# Nanobody design against a kinase inhibitor protein

A phenylalanine on a helix is the landmark of this site on the target, a kinase inhibitor protein. Around it lie further aromatic residues, a lysine and a proline-rich loop.

Target sequence: MTLTLASTAFAHAGRIPKKYTCDGENVSPPLTISGVPKGTVSLALTMEDPDIPQFAKEKFGIDVFDHWTLFTIPPSTTEIAEDASSVGKEGVTTSGKTGYTGPCPPPDHEPKEHRYFFRLYALDAELSLVDGVTKDRVLAAIKGHVLATTELMGTYTRAV

Starting nanobody: DVQLQASGGGSVQAGGSLRLSCVASQNVENFPYVGWYRQVPGSQRERVALIWFPLIDYAGSVEGRFTISRDNAKNSIYLQMNNLKPEDSAVYYCRANYRGDYWGQGTQVTVSS

Backbone model:
């Protein structure tokens, strides 16, 4: 069985519908999970945008904008419904808030089209982390515990 | 729709300060992108300052002198302009890009030598 992350709202490399972005309801998209390996104790999910404008990279020293970090997700989880709540513990994102922040490429900055990478990690350990930790702390904590990983990518371009 | 009302322009001598205000018809807390722009007649509108929440950037010509901020309680976006120079003279426009692209009507800033 191969660990798989998909969405009923968009295909891999497809456009993320406006509903899930700052141009719409700004809620998380529906996700489906299959192929979780035996021995998995918990899941973690990250969502990041590496296509951020140059001033963000240079002035603020970030390589990506973190849009969503979830961890301590039950290994039996097969669906994360849209507008997710109580799925697991939530990390703090680049926005300074916990939970999901949708795609919102800034107008008048290159590139116009941004890629949003949802990555799922199947872990053989429970993380000893609390809500509000950063993505980097989650990723550091999972080192040596990752049984499988998978990726779903969607794109978004502002209409303006 | 979002409506933006800009104010705070005026005349000032070089070295002086002005604070521009932009009152929104909706909570500014939810605006992912706000900015201040300026335009001299015959030229293209130039971005002066922006917030792409939570990140802030400025045009090189104003960095260190201008500060963009927002006040969620007053539904307002501000531009504090210090150490003003004659080349800062322009009509200043606030912008919000939130489920559409919205501009204030502009406020004139005139800096005399």
């Amino acid at each position: 069985m191969t660990l798989t992350l998909a969405s009923t709202a968009f295909a891999h490399a497809g456009r993320i519908p406006k509903k899930y972005t700052c141009d719409g309801e700004n809620v998380s998209p529906p996700l489906t999970i299959s192929g979780v390996p035996k021995g998995t104790v918990s899941l973690a999910l990250t969502m990041e945008d590496p296509d951020i404008p140059q001033f963000a990279k240079e002035k603020f020293g970030i390589d990506v904008f973190d849009h969503w970090t979830l961890f301590t997700i039950p290994p039996s989880t097969t669906e994360i419904a849209e507008d997710a709540s109580s799925v697991g513990k939530e990390g703090v994102t680049t926005s300074g808030k916990t939970g999901y922040t949708g795609p919102c490429p800034p107008p008048d900055h290159e590139p116009k089209e941004h890629r949003y990478f949802f990555r799922l990690y199947a872990l053989d350990a429970e993380l000893s982390l609390v809500d509000g930790v950063t993505k980097d702390r989650v990723l550091a904590a999972i080192k040596g515990h990752v049984l499988a990983t998978t990726e779903l990518m969607g794109t978004y371009t502002r209409a303006v | 729709d979002v409506q933006l009302q800009a104010s705070g322009g005026g005349s000032v001598q070089a070295g002086g300060s002005l604070r521009l205000s932009c009152v929104a018809s909706q909570n500014v807390e939810n605006f992912p992108y706000v900015g201040w722009y300026r335009q001299v007649p015959g030229s293209q509108r130039e971005r002066v300052a922006l917030i792409w929440f939570p990140l802030i950037d400025y045009a090189g010509s104003v960095e260190g002198r201008f500060t963009i901020s927002r006040d969620n309680a007053k539904n307002s976006i501000y531009l504090q302009m210090n150490n003003l120079k004659p080349e800062d003279s322009a009509v200043y426009y606030c912008r919000a890009n939130y489920r559409g692209d919205y501009w204030g009507q502009g406020t004139q800033v005139t800096v005399s030598s």

All structures and changes in binding described here were computed, not measured. Numbering is sequential along each chain and follows no antibody scheme.

That landmark, target Phe55, initially touched binder Leu50, Trp52, Leu55 and Asp57, all in CDR2. Binder CDR1 lay against target Cys22, Cys104, Pro106 and Pro107, while CDR3 reached target Asp23, Asp108 and Arg158.

## Round 1: Trp52Val/Phe53Ile/Leu55Pro

These CDR2 mutations were strongly disfavored by the calculation relative to the start. Binder Trp52 had contacted target Ile52, Pro53, Phe55, Phe65 and Pro106 and hydrogen-bonded to the Cys104 backbone. Binder Leu55 had rested on the helix, while Phe53 made little contact. No reliable pose emerged. Valine lacks the indole's area and hydrogen-bond donor, a plausible cause that was not isolated.

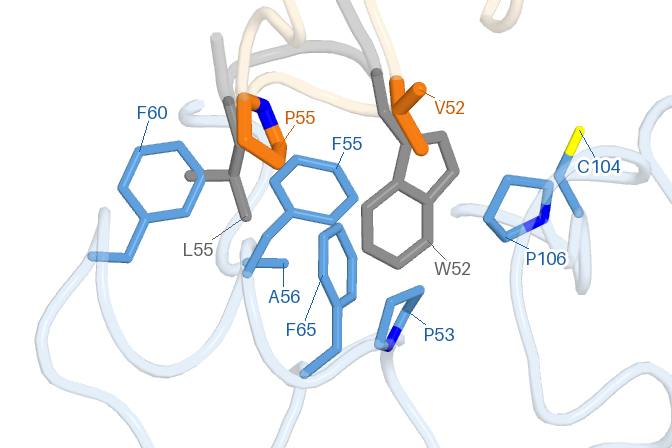
Trp52Val/Leu55Pro near target Phe55, Phe60 and Phe65, with old side chains gray, new ones orange and target residues blue. The close-ups each come from a single predicted structure, whose polar contacts are dashed; the text counts only contacts that most of the models share.

## Round 2: Tyr33Trp

Tyr33Trp, in CDR1, was predicted to boost binding and was carried forward. The tyrosine had lain against target Pro106 and Pro107; tryptophan spanned Pro107 and Arg158, both suitable partners for an aromatic face. Binder Asp57 and Asn97 gained hydrogen bonds to target His109 and Asp23, respectively, although binder Pro54 and Arg95 lost some packing. The benefit may have come partly from these wider adjustments.

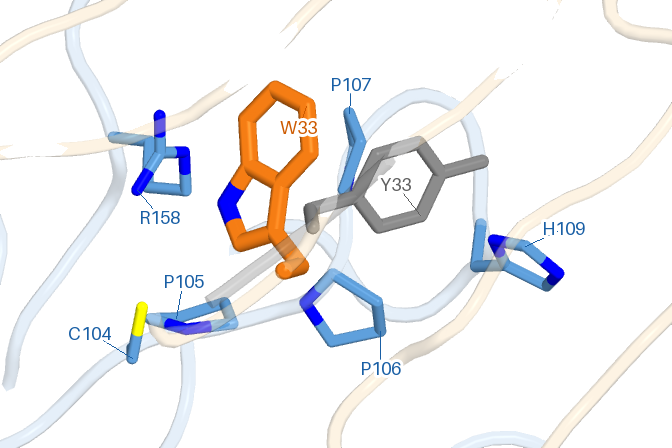
Tyr33Trp beside target Pro106, Pro107 and Arg158.

## Round 3: Leu55Ile/Asp57Asn/Arg99Glu

Predicted binding was much weaker for this combination than for the best design so far. Binder Asp57 had formed a salt bridge with target Lys59, which neutral asparagine cannot make. Binder Leu55 had covered part of the helix, and Arg99, in CDR3, had shared a backbone hydrogen bond with target Cys22. The variant could not be placed confidently, so blaming the charge changes is only an inference.

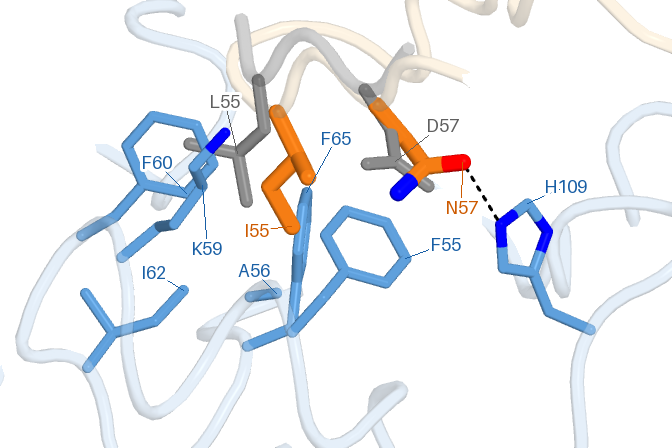
Leu55Ile/Asp57Asn with target Phe55, Lys59, Phe60 and His109.

## Round 4: Trp33Leu/Leu50Lys

With this pair, the nanobody was far less likely to bind, by the model. Both original side chains had touched target Pro107, and Trp33 had also reached target Arg158. No dependable complex was obtained. Removing an aromatic face and putting a charge beside a nonpolar proline could each have been costly.

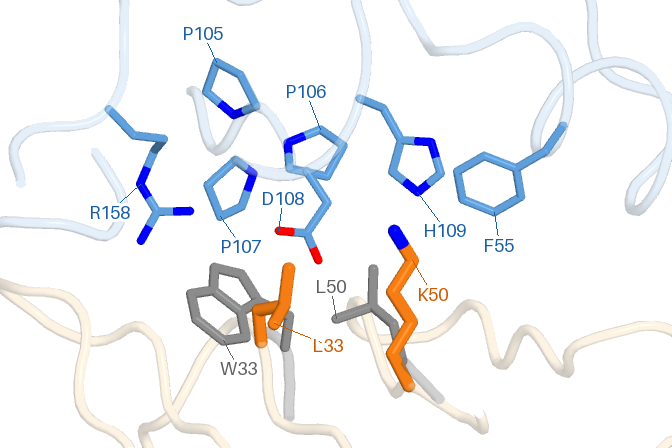
Trp33Leu/Leu50Lys around target Pro106, Pro107 and Arg158.

## Round 5: Leu55Ile/Ile56Tyr/Asp57Tyr

This CDR2 triple was markedly inferior by the score. Binder Ile55 kept the helix contacts and added target Ile62, while position 56 stayed peripheral. Binder Tyr57 lay against target Phe55 and His109 but lacked aspartate's salt bridge and hydrogen bond. Binder Trp52 also lost its bond to the target backbone. Added contacts, including some from framework Arg47, apparently did not repay these polar losses.

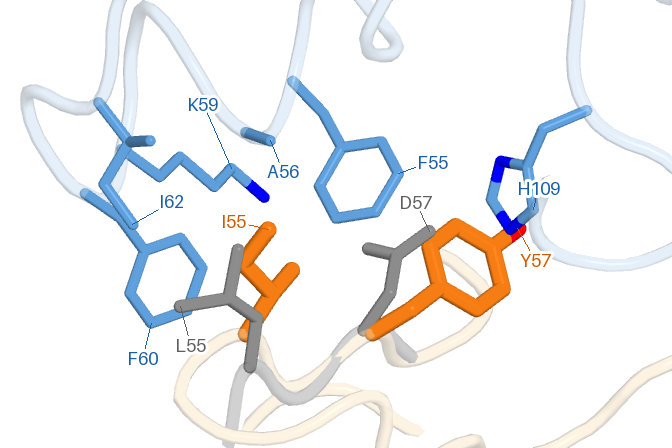
Leu55Ile/Asp57Tyr alongside target Phe55, Lys59, Ile62 and His109.

## Round 6: Arg99Met

Arg99Met was predicted to diminish binding. This CDR3 position kept its backbone hydrogen bond with target Cys22 and gained contact with Gly24, so the contacts did not explain the decline. Arginine's positive charge may have better suited the neighborhood of target Asp23 and Glu25.

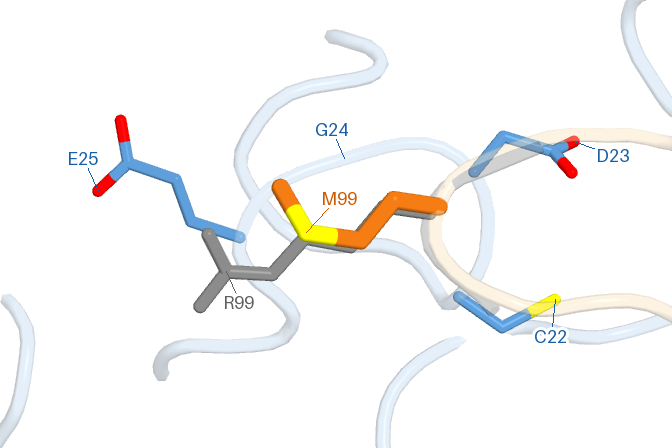
Arg99Met next to target Cys22, Asp23, Gly24 and Glu25.

## Round 7: Trp52Met/Leu55Lys/Gly100Tyr

The calculation heavily disfavored these mutations, and the pose was uncertain. Binder Trp52 and Leu55 had covered the hydrophobic patch around target Phe55, whereas Gly100, in CDR3, had only grazed target Cys22 and Asp23. Methionine cannot supply the indole's hydrogen bond and lysine is costly to bury, but the individual effects were not separable.

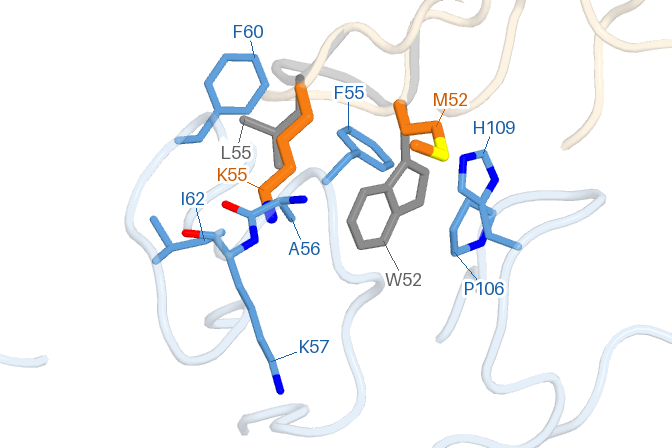
Trp52Met/Leu55Lys laid onto the earlier design's pose, near target Phe55, Phe60 and Pro106.

## Round 8: Asp57Leu

Asp57Leu alone made predicted binding far weaker and left no trustworthy pose. The aspartate had touched target Phe55, paired with Lys59 and hydrogen-bonded to His109. Leucine has a similar shape but can make neither polar interaction, suggesting that the carboxylate mattered at this edge of the hydrophobic patch.

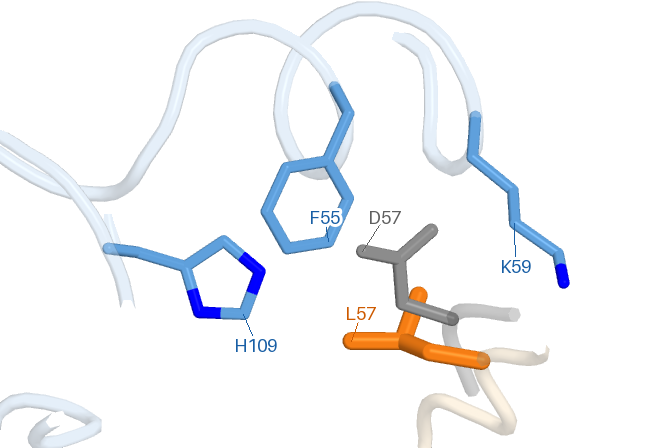
Asp57Leu among target Phe55, Lys59 and His109.

## Round 9: Leu55Arg/Asp57Tyr/Arg95Asn

The model rated this variant much less likely to bind and could not position it reliably. The mutations removed the binder's half of two salt bridges, from Asp57 to target Lys59 and from CDR3 Arg95 to target Asp108. They also put a charge where leucine had met the nonpolar face of the helix. Any of these may have contributed.

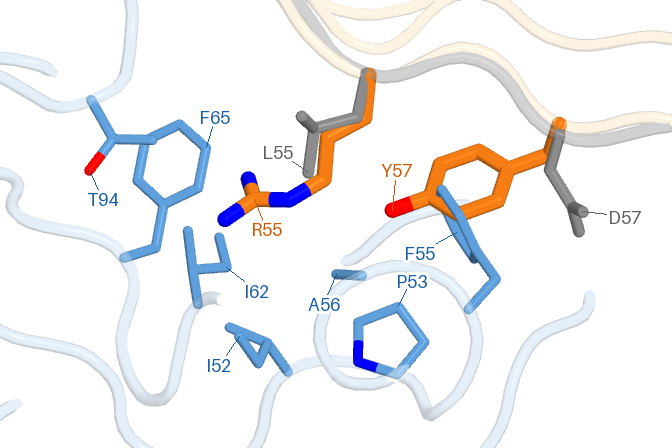
Leu55Arg/Asp57Tyr superimposed on the earlier design's pose, with target Phe55, Ile62 and Phe65.

## Round 10: Tyr98Arg

Tyr98Arg, in CDR3, was predicted to diminish binding sharply. The tyrosine had only brushed target Cys22 and the variant had no convincing pose, so contacts offered little explanation. The ring may have supported the shape of its own loop.

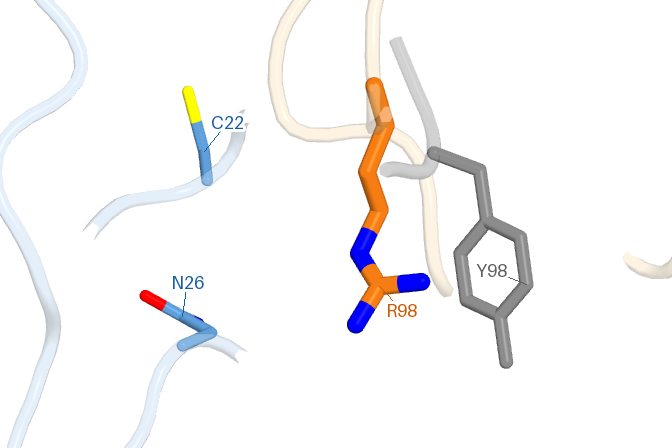
Tyr98Arg near target Cys22 and Asn26.

## Round 11: Leu55Phe/Ile56Pro

This CDR2 pair was favored by the calculation and joined Trp33 in the best design so far. Binder Leu55 had contacted target Phe55, Ala56 and Phe60; phenylalanine gave up Ala56 but added Ile62, Phe65 and Thr94. Binder Pro56 settled against target Phe60, which isoleucine had scarcely reached, while binder Phe53 lost contact with target Ser95. Broader hydrophobic coverage, a stiffer loop or both could account for the gain.

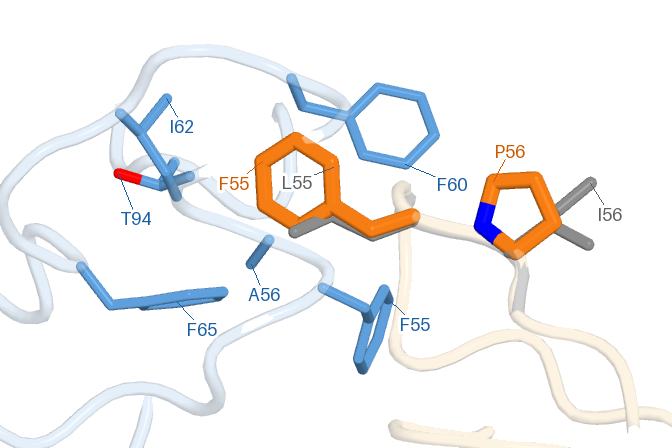
Leu55Phe/Ile56Pro with target Phe55, Phe60, Ile62, Phe65 and Thr94.

## Round 12: Val28Thr/Trp33Tyr/Pro54Arg

This combination was superior by the score, and all three mutations were kept. Binder Trp33 had by then retained only target Pro107; the restored tyrosine touched Cys104, Pro107 and Arg158 and hydrogen-bonded to that arginine. In CDR2, Arg54 bonded to the backbone of target Thr94, which proline had only skimmed. Position 28, in CDR1, had no consistent contact before or after.

Elsewhere, binder Glu29 gained a salt bridge to target Lys97, and binder Phe53 engaged target Phe65 and Ser95, while binder Phe55 and Asn97 each lost a contact. Since tryptophan had been preferred in round 2, tyrosine may have suited the altered surroundings or been carried by the other mutations.

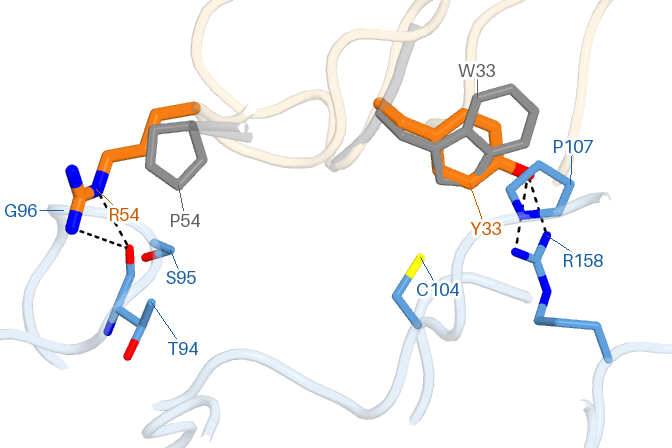
Trp33Tyr/Pro54Arg beside target Thr94, Cys104, Pro107 and Arg158.

## Round 13: Phe53Trp/Asn97Asp

Predicted binding with this pair was much weaker than for the best design so far. Binder Trp53 kept target Phe65, Ser95 and Thr101 but lost Cys104. In CDR3, Asp97 traded asparagine's contacts with target Cys22 for a salt bridge to Arg158. Binder Tyr33 lost its hydrogen bond to that arginine, and the Glu29 salt bridge disappeared. The new ion pair may have displaced a more useful network.

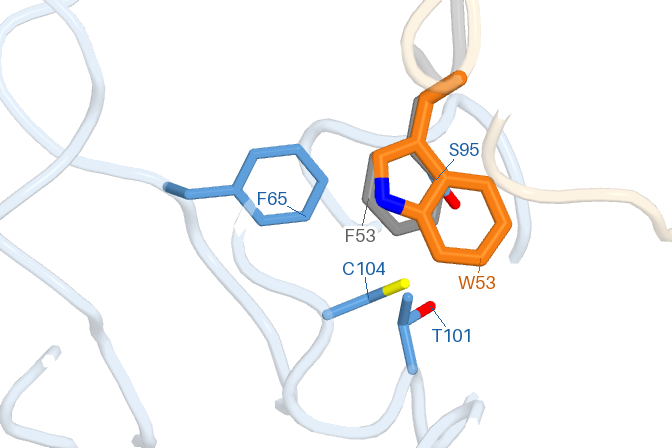
Phe53Trp among target Phe65, Ser95, Thr101 and Cys104.

## Round 14: Phe53Tyr/Arg95Glu/Gly100Glu

These mutations were far inferior by the score. Binder Tyr53 preserved phenylalanine's contacts, but neither glutamate engaged the target steadily. Binder Arg95 had rested on target Pro107, despite the like charge of Arg158 nearby, and binder Gly100 had shared a backbone hydrogen bond with target Cys22. Binder Glu29 and Tyr33 again lost their polar links. The pattern pointed toward CDR3 without clearing Tyr53.

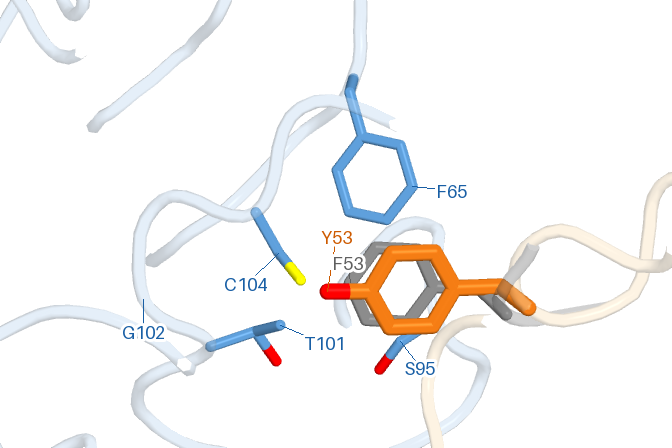
Phe53Tyr with target Phe65, Ser95, Thr101 and Cys104.

## Round 15: Tyr33Lys/Gly100Pro

This pair was strongly disfavored by the calculation, with no well-defined complex. Lysine removed the ring that had met target Cys104, Pro107 and Arg158. Proline, rigid and lacking an amide hydrogen, may have prevented the glycine's backbone bond with target Cys22.

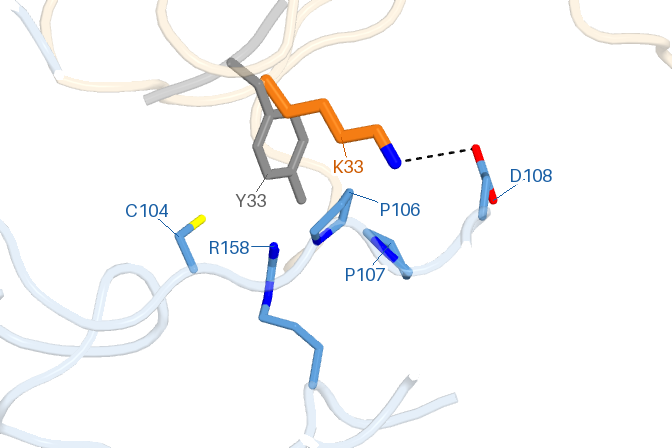
Tyr33Lys near target Cys104, Pro107 and Arg158.

## The resulting design: Val28Thr/Pro54Arg/Leu55Phe/Ile56Pro

The overall best came from round 12. Its predicted binding was far stronger than the starting nanobody's, and its interface was modelled with confidence.

Final sequence: DVQLQASGGGSVQAGGSLRLSCVASQNTENFPYVGWYRQVPGSQRERVALIWFRFPDYAGSVEGRFTISRDNAKNSIYLQMNNLKPEDSAVYYCRANYRGDYWGQGTQVTVSS

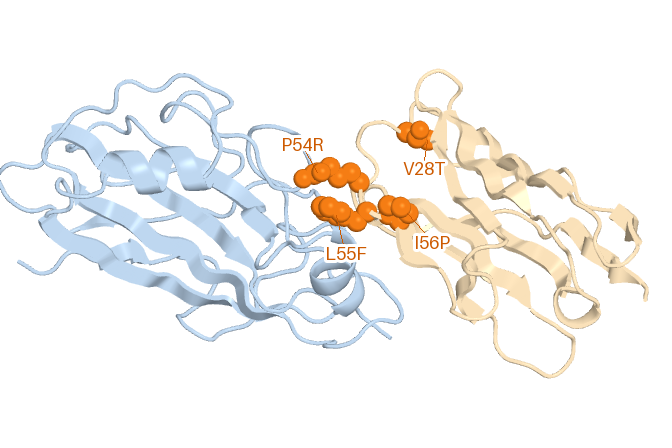
The final complex, with the target pale blue, the binder pale orange and side chains that differ from the start as orange spheres.

## What this target wants from a binder

The predictions favored an aromatic CDR2 over target Phe55, Phe60 and Phe65. Binder Trp52 supplied broad packing and a bond to the target backbone, supported by binder Phe53, Phe55 and Pro56. At the edge, binder Asp57 met target Lys59 and His109, and a single mutation supported its importance. Arg54 added a hydrogen bond, though its own benefit was not isolated.

Beside target Pro107, the calculations favored an aromatic residue at binder position 33, with nonpolar Leu50 nearby. In CDR3, they favored keeping Tyr98 and Arg99 and, less certainly, Arg95, Asn97 and Gly100.

The changes to avoid, by these predictions, were replacing binder Asp57, shrinking Trp52, removing the ring at 33, placing positive charge at 50 or 55, and adding acidic residues to CDR3. All but the first were tested only in combination, so those warnings remain tentative.